# Reading a nanobody interface with Cmr5, swap by swap

The site on Cmr5, a CRISPR type III-B protein from Bacillota, poses a mixed chemical problem. Its helices display aromatic and aliphatic side chains among polar and charged ones, so a binder must cover greasy surface without stranding groups that prefer water.

Target: MKQVCEKENNKTKTEYRALVRSLPSMIQTNGFAAVIAFLYAKRLKNTPHQKVYQTIFDWLKQQGILNSSDKEFIEAVTKQNRDGYKRMTWETMSLLDWLKRFAEGMIEVEPIKRQEAE

Starting nanobody: QLQLVESGGGLVQPGGSLRLSCEASGFTGSYIIMGWYRQAPGKQRELVAFIAVSDLIQYADSVKGRFTISRDNAKNTVYLQMNSLRPEDTAIYYCATVIGSPGPGGTARLYWGKGTPVTVSS

Here is the predicted structure of the unmutated complex.
């Protein structure tokens, strides 16, 4: 019992990190809507796919891109116009970058903002 | 305007417990990630724990089972309950928060607290 539970927890943790790492390139290659549909198709209770799907949905509602009253993420995505779709994509890419940085512990303290890269 | 106020640090014996708090105030945006990093003298800052929207939680392996992160959204506060403390937990603990501005065009930004020292001494 204990060893099986620990193995399942490690697998879920590994799948989450792998998923968060892969999603940005999947969005760039296949498009935002296709990736949301992918997450939807694979979502099951307490899976990494469900957690990431819900996290993106909640974030986009908090940003005002999706309506706070929207109940179905996949429906809300398909109803967005061109500008809404581009905004969803950008905000989701930003969210995934932060999730990845925090999960990997790659957060640097920046005493001086680096706003001009060469 | 945005202020991250950490509290709860101090001196404790091995095996003891401390509860850190980080209260965020002065901003009306959405809290994406709230978490804790720590830095021991002469070492790089390392992740301890974070909690993201939809209660997605992650811990560093070195603290799993001993530390618990939680949040109170009504108070915009994140907590770190530290049990079974060891001398290697001695560090300055920093609150780290990613906050997004509300509405279209908002951007997410990372904010750090000033840190709260924790010393675990036998």
């Amino acid at each position: 019992m204990k060893q099986v539970c620990e193995k399942e927890n490690n697998k879920t943790k590994t799948e989450y990190r792998a998923l968060v790492r892969s999603l940005p390139s999947m969005i760039q290659t296949n498009g935002f809507a296709a990736v949301i549909a992918f997450l939807y198709a694979k979502r099951l209770k307490n899976t990494p796919h469900q957690k990431v799907y819900q996290t993106i949905f909640d974030w986009l509602k908090q940003q005002g891109i999706l309506n706070s009253s929207d109940k179905e993420f996949i429906e809300a995505v398909t109803k967005q116009n061109r500008d809404g779709y581009k905004r969803m994509t950008w905000e989701t890419m930003s969210l995934l970058d932060w999730l990845k940085r925090f999960a990997e512990g790659m957060i640097e303290v920046e005493p001086i903002k680096r706003q001009e890269a060469e | 305007q945005l202020q991250l106020v950490e509290s709860g640090g101090g001196l404790v014996q091995p095996g003891g417990s401390l509860r850190l708090s980080c209260e965020a105030s002065g901003f009306t945006g959405s809290y994406i990630i709230m978490g804790w990093y720590r830095q021991a003298p002469g070492k790089q800052r390392e992740l301890v724990a974070f909690i993201a929207v939809s209660d997605l939680i992650q811990y560093a392996d070195s603290v799993k089972g001993r530390f618990t992160i939680s949040r109170d959204n009504a108070k915009n506060t994140v907590y770190l309950q530290m049990n079974s403390l060891r001398p290697e937990d001695t560090a300055i603990y920093y609150c780290a928060t990613v906050i997004g501005s509300p509405g279209p065009g908002g951007t997410a930004r990372l904010y750090w607290g000033k840190g709260t020292p924790v010393t675990v001494s036998s």

Numbering is sequential along each chain and follows no antibody scheme. The structures and effects on binding are a prediction model's plausible guesses, not measurements.

At the start, binder Ile33, Val98 and Leu110 gather around target Trp98 and Phe102, while CDR2 lies along target Tyr16 and Thr55. Each variant is made from the best design so far, the reference, and compared with it. Swaps always refer to the binder.

## 1. Position 101

Serine 101 to tyrosine is predicted to be harmless, and the reference stands. Either CDR3 side chain only grazes target Gln63, so the ring apparently finds nothing to cover.

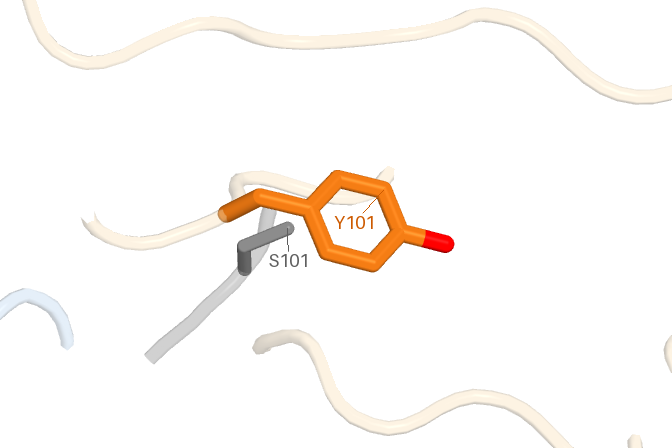
Serine 101 to tyrosine, old side chain gray and new orange; target residues, blue in other close-ups, are too distant to draw. The close-ups each come from a single predicted structure, whose polar contacts are dashed; a bond that most other predictions lack is treated as absent in the text.

## 2. Position 56

Leucine 56 to tryptophan is level by the score and is not kept. Leucine touches target Tyr16, and the indole also reaches target Val20 and Leu99. Binder Gln58 loses its own contact with that tyrosine, perhaps cancelling the gain.

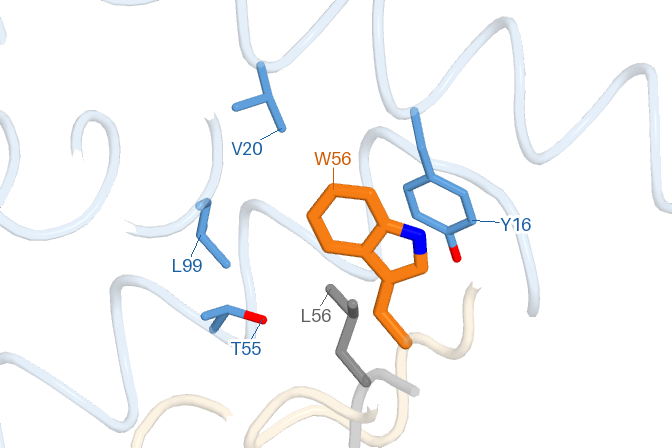
Leucine 56 to tryptophan, with target Tyr16, Val20 and Leu99.

## 3. Positions 58 and 100

Glutamine 58 to aspartate with glycine 100 to arginine is far superior by the score and becomes the reference. Binder Asp58 leaves target Tyr16 for salt bridges with target Lys13 and Arg17, while binder Asp61 loses its bridge to that lysine.

Where glycine hardly met the target, Arg100 lies against target Trp59, hydrogen-bonds to Gln63 and pairs with Glu91. Arginine suits such mixed surface, having a greasy stem and a charged tip, but this variant cannot divide the credit between the swaps.

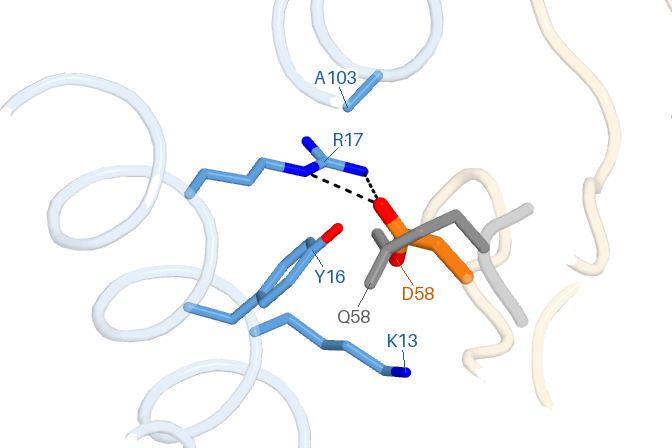
Glutamine 58 to aspartate, with target Lys13, Tyr16 and Arg17.

## 4. Positions 32 and 58

Isoleucine 32 to leucine with aspartate 58 to tyrosine is predicted to be harmless, leaving the reference unchanged. Leucine keeps target Trp59 and adds Leu95 and Trp98. Tyrosine gives up the salt bridges to rest against target Lys13, Tyr16 and Arg17. The swaps may offset each other, or both may matter little.

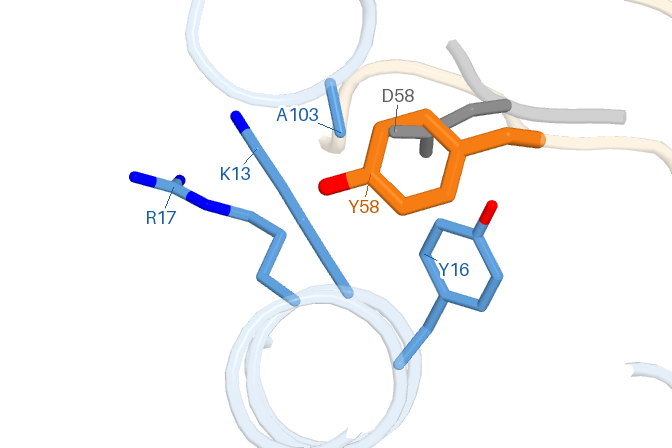
Aspartate 58 to tyrosine, with target Lys13, Tyr16 and Arg17.

## 5. Positions 106 and 110

Glycine 106 to methionine with leucine 110 to tyrosine is inferior by the score. Methionine gains contact with target Trp90 and Glu91. Tyrosine keeps target Ile107 and adds a backbone hydrogen bond with Gln115, but loses Trp98. Uncovering that ring may outweigh the additions.

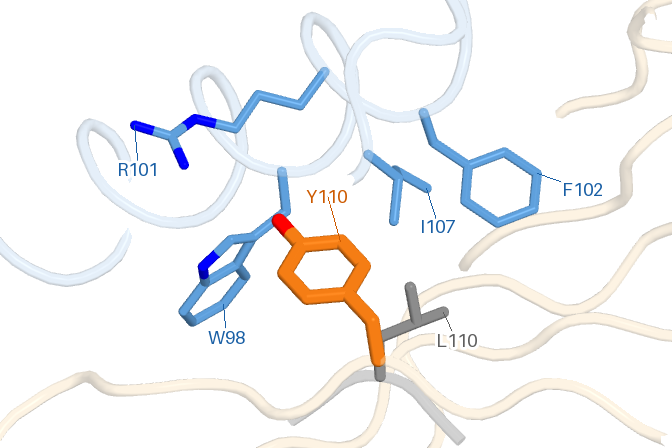
Leucine 110 to tyrosine, with target Trp98, Phe102 and Ile107.

## 6. Position 33

Isoleucine 33 to aspartate is predicted to be severely harmful, and the complex can no longer be modelled reliably. Isoleucine sits among target Trp98, Leu99 and Phe102. A carboxylate there would probably shed its water without finding a compensating charge.

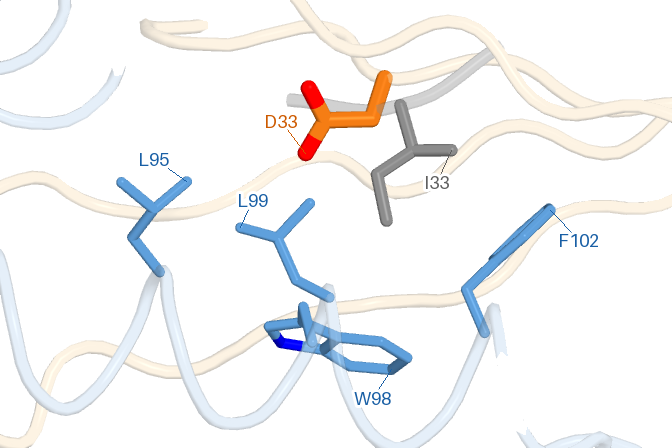
Isoleucine 33 to aspartate, overlaid on the reference pose, with target Trp98, Leu99 and Phe102.

## 7. Positions 56 and 58

Combining leucine 56 to glutamine and aspartate 58 to tryptophan is predicted to be harmful. Glutamine hydrogen-bonds to target Tyr16 but drops leucine's contacts with target Lys51 and Leu99. Tryptophan loses the salt bridges and merely brushes target Arg17. Unlike the earlier tyrosine it offers little in return, though either swap could be responsible.

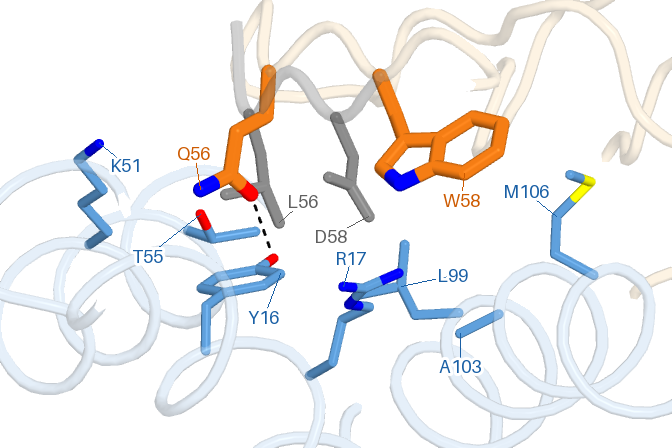
Leucine 56 to glutamine and aspartate 58 to tryptophan, with target Tyr16, Arg17, Lys51 and Leu99.

## 8. Positions 31 and 57

Tyrosine 31 to methionine with isoleucine 57 to glutamine roughly ties the reference, which stays. Position 31 only skims target Trp59 and Gln62 either way. Position 57 loses its backbone hydrogen bond to target Lys13, while binder Asp61 regains a salt bridge there, possibly compensating.

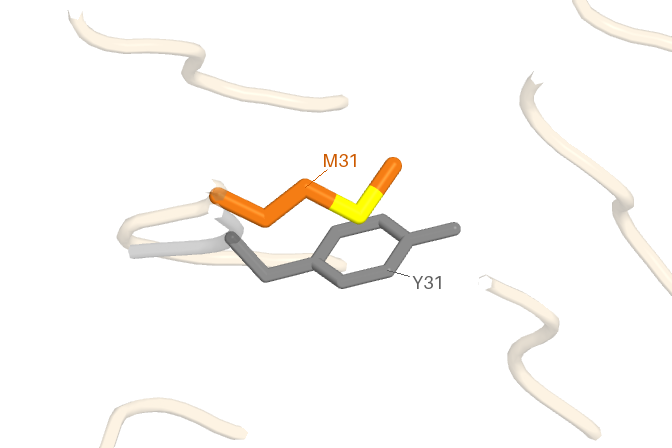
Tyrosine 31 to methionine, with no target residue near enough to draw.

## 9. Position 100

Arginine 100 to asparagine is inferior by the score. Asparagine preserves the contact with target Trp59 and the hydrogen bond to Gln63, but lacks the salt bridge to Glu91. This single swap suggests that the charge pair itself contributes.

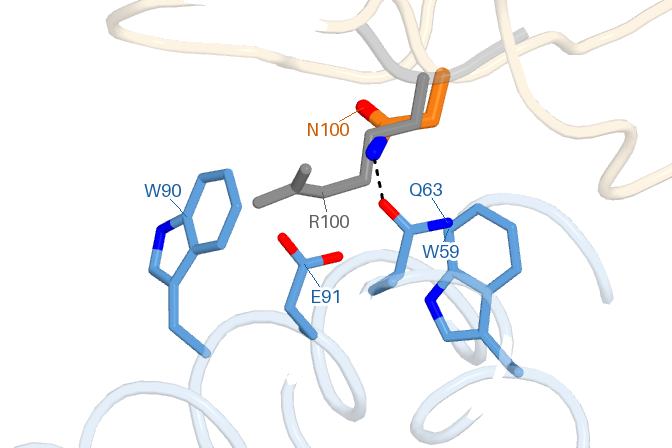
Arginine 100 to asparagine, with target Trp59, Gln63 and Glu91.

## 10. Position 57

Isoleucine 57 to valine is predicted to be harmless and is not carried forward. The backbone hydrogen bond to target Lys13 disappears again, so it seems dispensable.

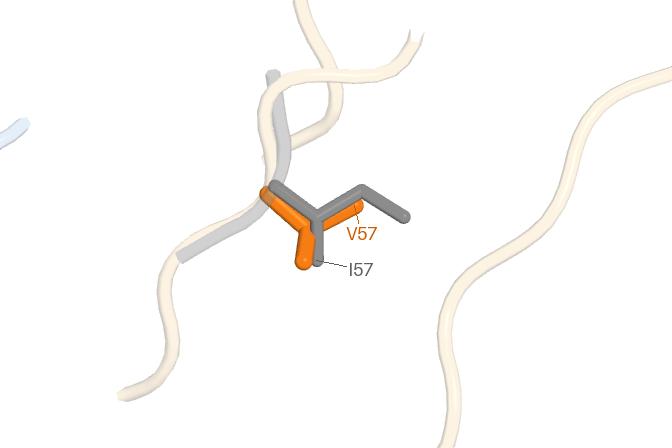
Isoleucine 57 to valine, with no target residue within drawing range.

## 11. Positions 32 and 100

Isoleucine 32 to tryptophan with arginine 100 to leucine is far inferior by the score and yields no trustworthy pose. Both original residues touch target Trp59. Leucine cannot replace arginine's polar bonds, and the indole may crowd the site, but neither cause is isolated.

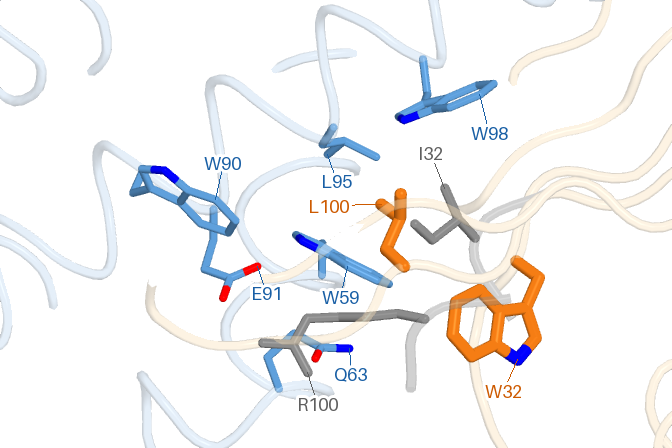
Isoleucine 32 to tryptophan and arginine 100 to leucine, with target Trp59, Glu91 and Trp98.

## 12. Positions 53 and 54

In CDR2, valine 53 to proline with serine 54 to leucine is predicted to be harmful. Proline largely withdraws from target Thr55 and Trp59. Leucine touches target Gln54 and Thr55 but forfeits serine's hydrogen bonds to target Lys51 and Asp58. Either loss could matter, as could proline's constraint on the loop.

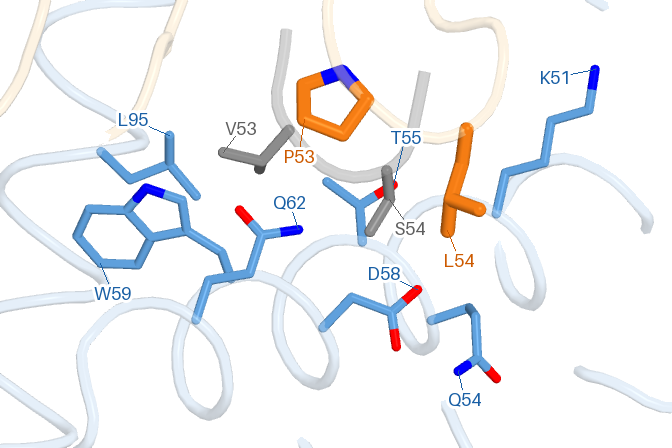
Valine 53 to proline and serine 54 to leucine, with target Lys51, Thr55, Asp58 and Trp59.

## 13. Positions 30 and 54

Serine 30 to valine with serine 54 to histidine is inferior by the score. Valine meets target Trp59 and Gln62 but lacks the hydroxyl to bond with Gln63. Histidine still bonds to target Asp58, yet loses the backbone hydrogen bond with target Lys51. Small polar residues may fit better at one or both positions.

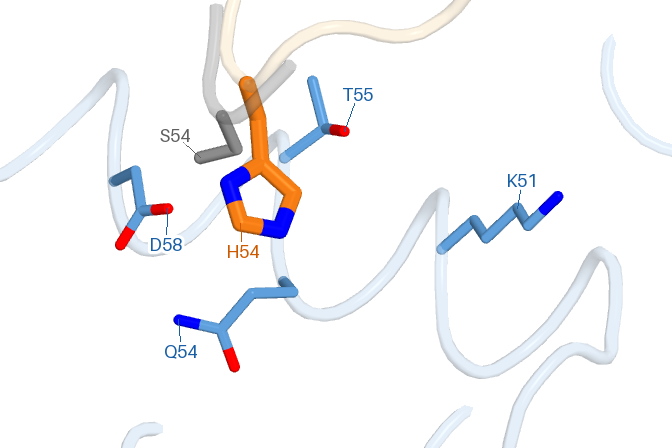
Serine 54 to histidine, with target Lys51, Gln54 and Asp58.

## 14. Position 32

Isoleucine 32 to methionine is predicted to be very helpful and gives the new reference. Isoleucine reaches only target Trp59, whereas methionine spans Trp59, Leu95 and Trp98. Its flexible, unbranched chain and polarizable sulfur plausibly suit the space between the indoles. Leucine reached the same residues without a gain, albeit alongside another swap, so contacts alone do not explain the difference.

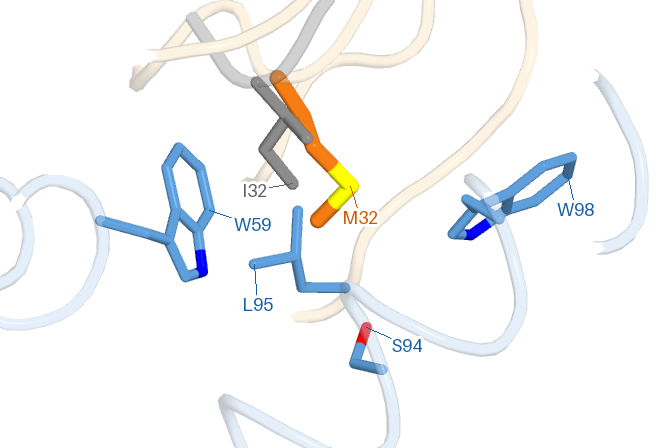
Isoleucine 32 to methionine, with target Trp59, Leu95 and Trp98.

## 15. Positions 58 and 111

Aspartate 58 to glutamine with tyrosine 111 to arginine is superior by the score, and both swaps enter the reference. The restored glutamine trades a salt bridge with target Arg17 for contact with Tyr16. Arginine just brushes target Gln115, where tyrosine had no steady partner. These contacts offer no clear reason for the gain.

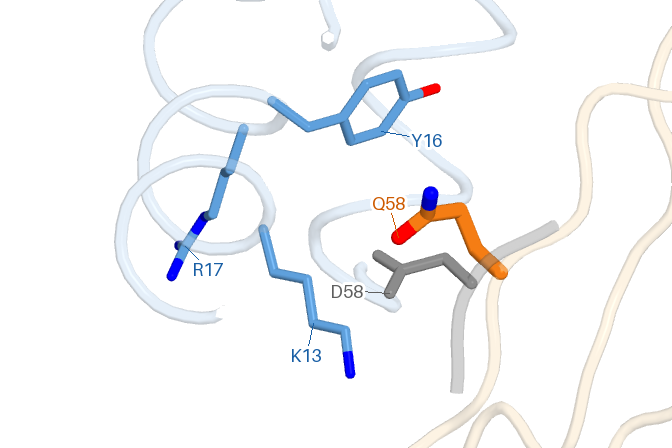
Aspartate 58 to glutamine, with target Lys13, Tyr16 and Arg17.

## 16. Positions 98 and 105

Valine 98 to leucine with glycine 105 to phenylalanine is predicted to be strongly harmful. Leucine exchanges target Phe102 for Trp59, and phenylalanine settles against target Lys86, Arg87 and Trp90. The pose shifts, and binder Met32 loses target Trp98, suggesting that the added contacts come at the expense of the central fit.

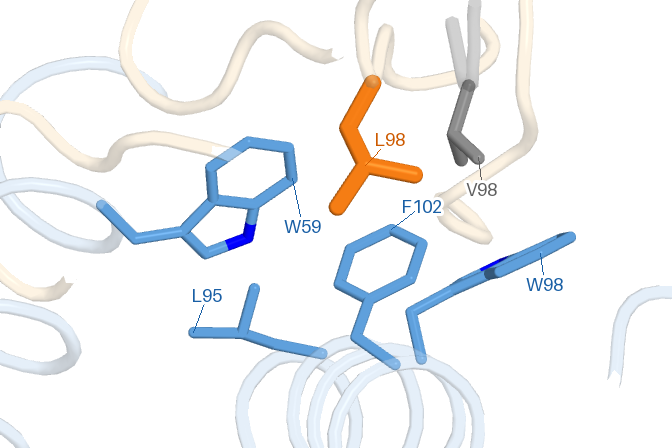
Valine 98 to leucine, with target Trp59, Trp98 and Phe102.

## 17. Positions 54 and 100

Serine 54 to leucine with arginine 100 to valine is far inferior by the score, with no dependable placement of the binder. Hydrocarbon side chains cannot reproduce serine's bond to target Asp58 or arginine's to target Gln63 and Glu91, which is the likely trouble.

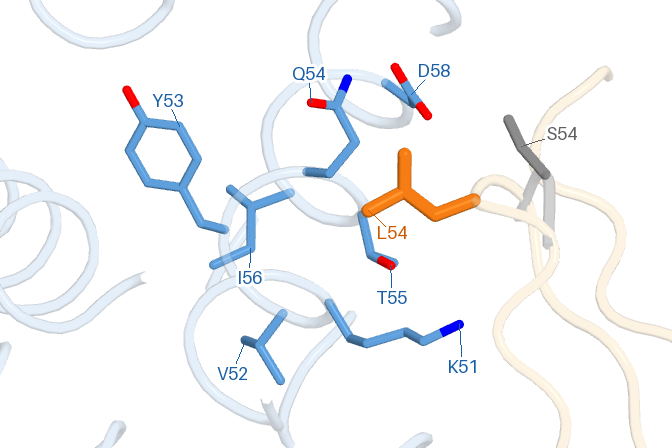
Serine 54 to leucine, overlaid on the reference pose, with target Lys51, Thr55 and Asp58.

## 18. Positions 52 and 100

Alanine 52 to serine with arginine 100 to leucine is predicted to be very harmful and leaves the pose uncertain. Alanine scarcely reaches target Thr55 and Leu99, so suspicion falls on losing arginine's bonds. Every variant with leucine or valine at position 100 fares this way, although each carries a second swap.

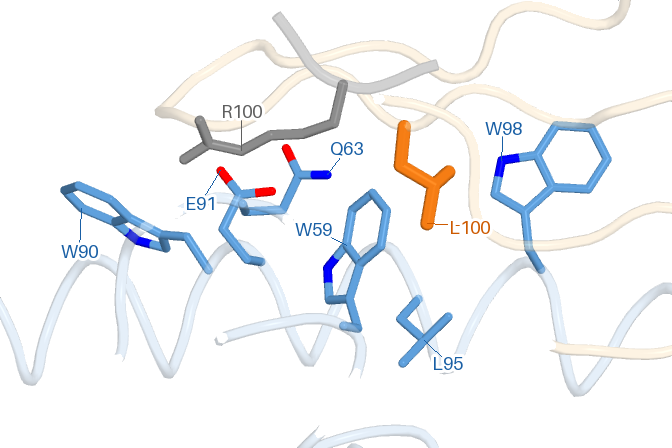
Arginine 100 to leucine, with target Trp59, Gln63 and Glu91.

## 19. Positions 96 and 108

Alanine 96 to leucine with alanine 108 to tryptophan is far inferior by the score. The alanines hardly engage the target, whereas leucine reaches target Phe102 and tryptophan meets Trp59, Ser94 and Trp98. However, binder Tyr37 loses target Phe102, and binder Arg100 loses its hydrogen bond to target Gln63. The extra bulk seems to displace established partners.

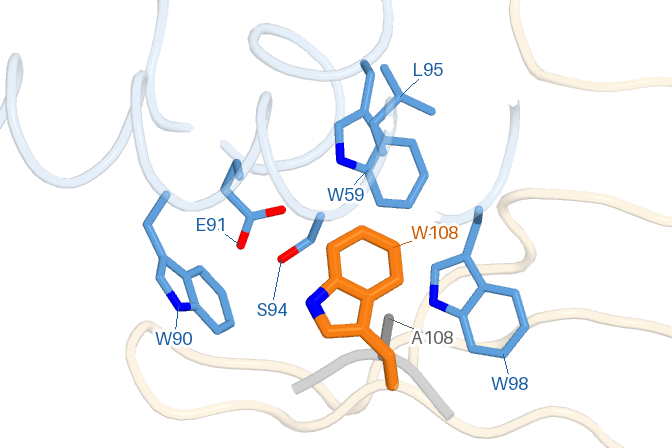
Alanine 108 to tryptophan, with target Trp59, Ser94 and Trp98.

## What the target wants

Variant 15 is the best overall, far superior to the start by the score, with a confidently predicted interface. It differs from the start by Met32, Arg100 and Arg111.

Final nanobody: QLQLVESGGGLVQPGGSLRLSCEASGFTGSYMIMGWYRQAPGKQRELVAFIAVSDLIQYADSVKGRFTISRDNAKNTVYLQMNSLRPEDTAIYYCATVIRSPGPGGTARLRWGKGTPVTVSS

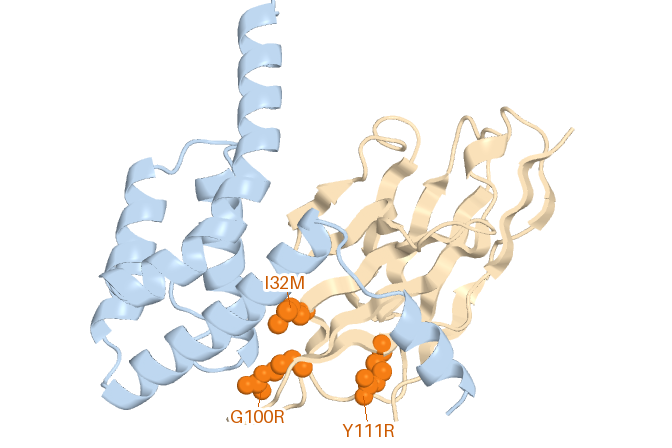
The final complex, target pale blue and binder pale orange, with side chains that differ from the start as orange spheres.

The predictions favor a closely fitted hydrophobic cover over target Trp59, Leu95, Trp98 and Phe102. On the binder, that means flexible methionine at 32 and medium-sized aliphatic residues at 33, 98 and 110, supported by Tyr37 and Phe50. Beside this patch they favor arginine at binder position 100, reaching target Gln63 and Glu91, and probably small hydrogen-bonding residues at 30 and 54. Binder positions 31, 57 and 101 look tolerant, position 58 need not be charged, and the role of Arg111 remains unresolved.

The predictions argue against a carboxylate at binder position 33 and, less cleanly because the swaps were paired, against aliphatic residues at 100 or extra bulk around 96, 98 and 108. New contacts appear to be a poor bargain when they disturb the fit on the target's aromatic center.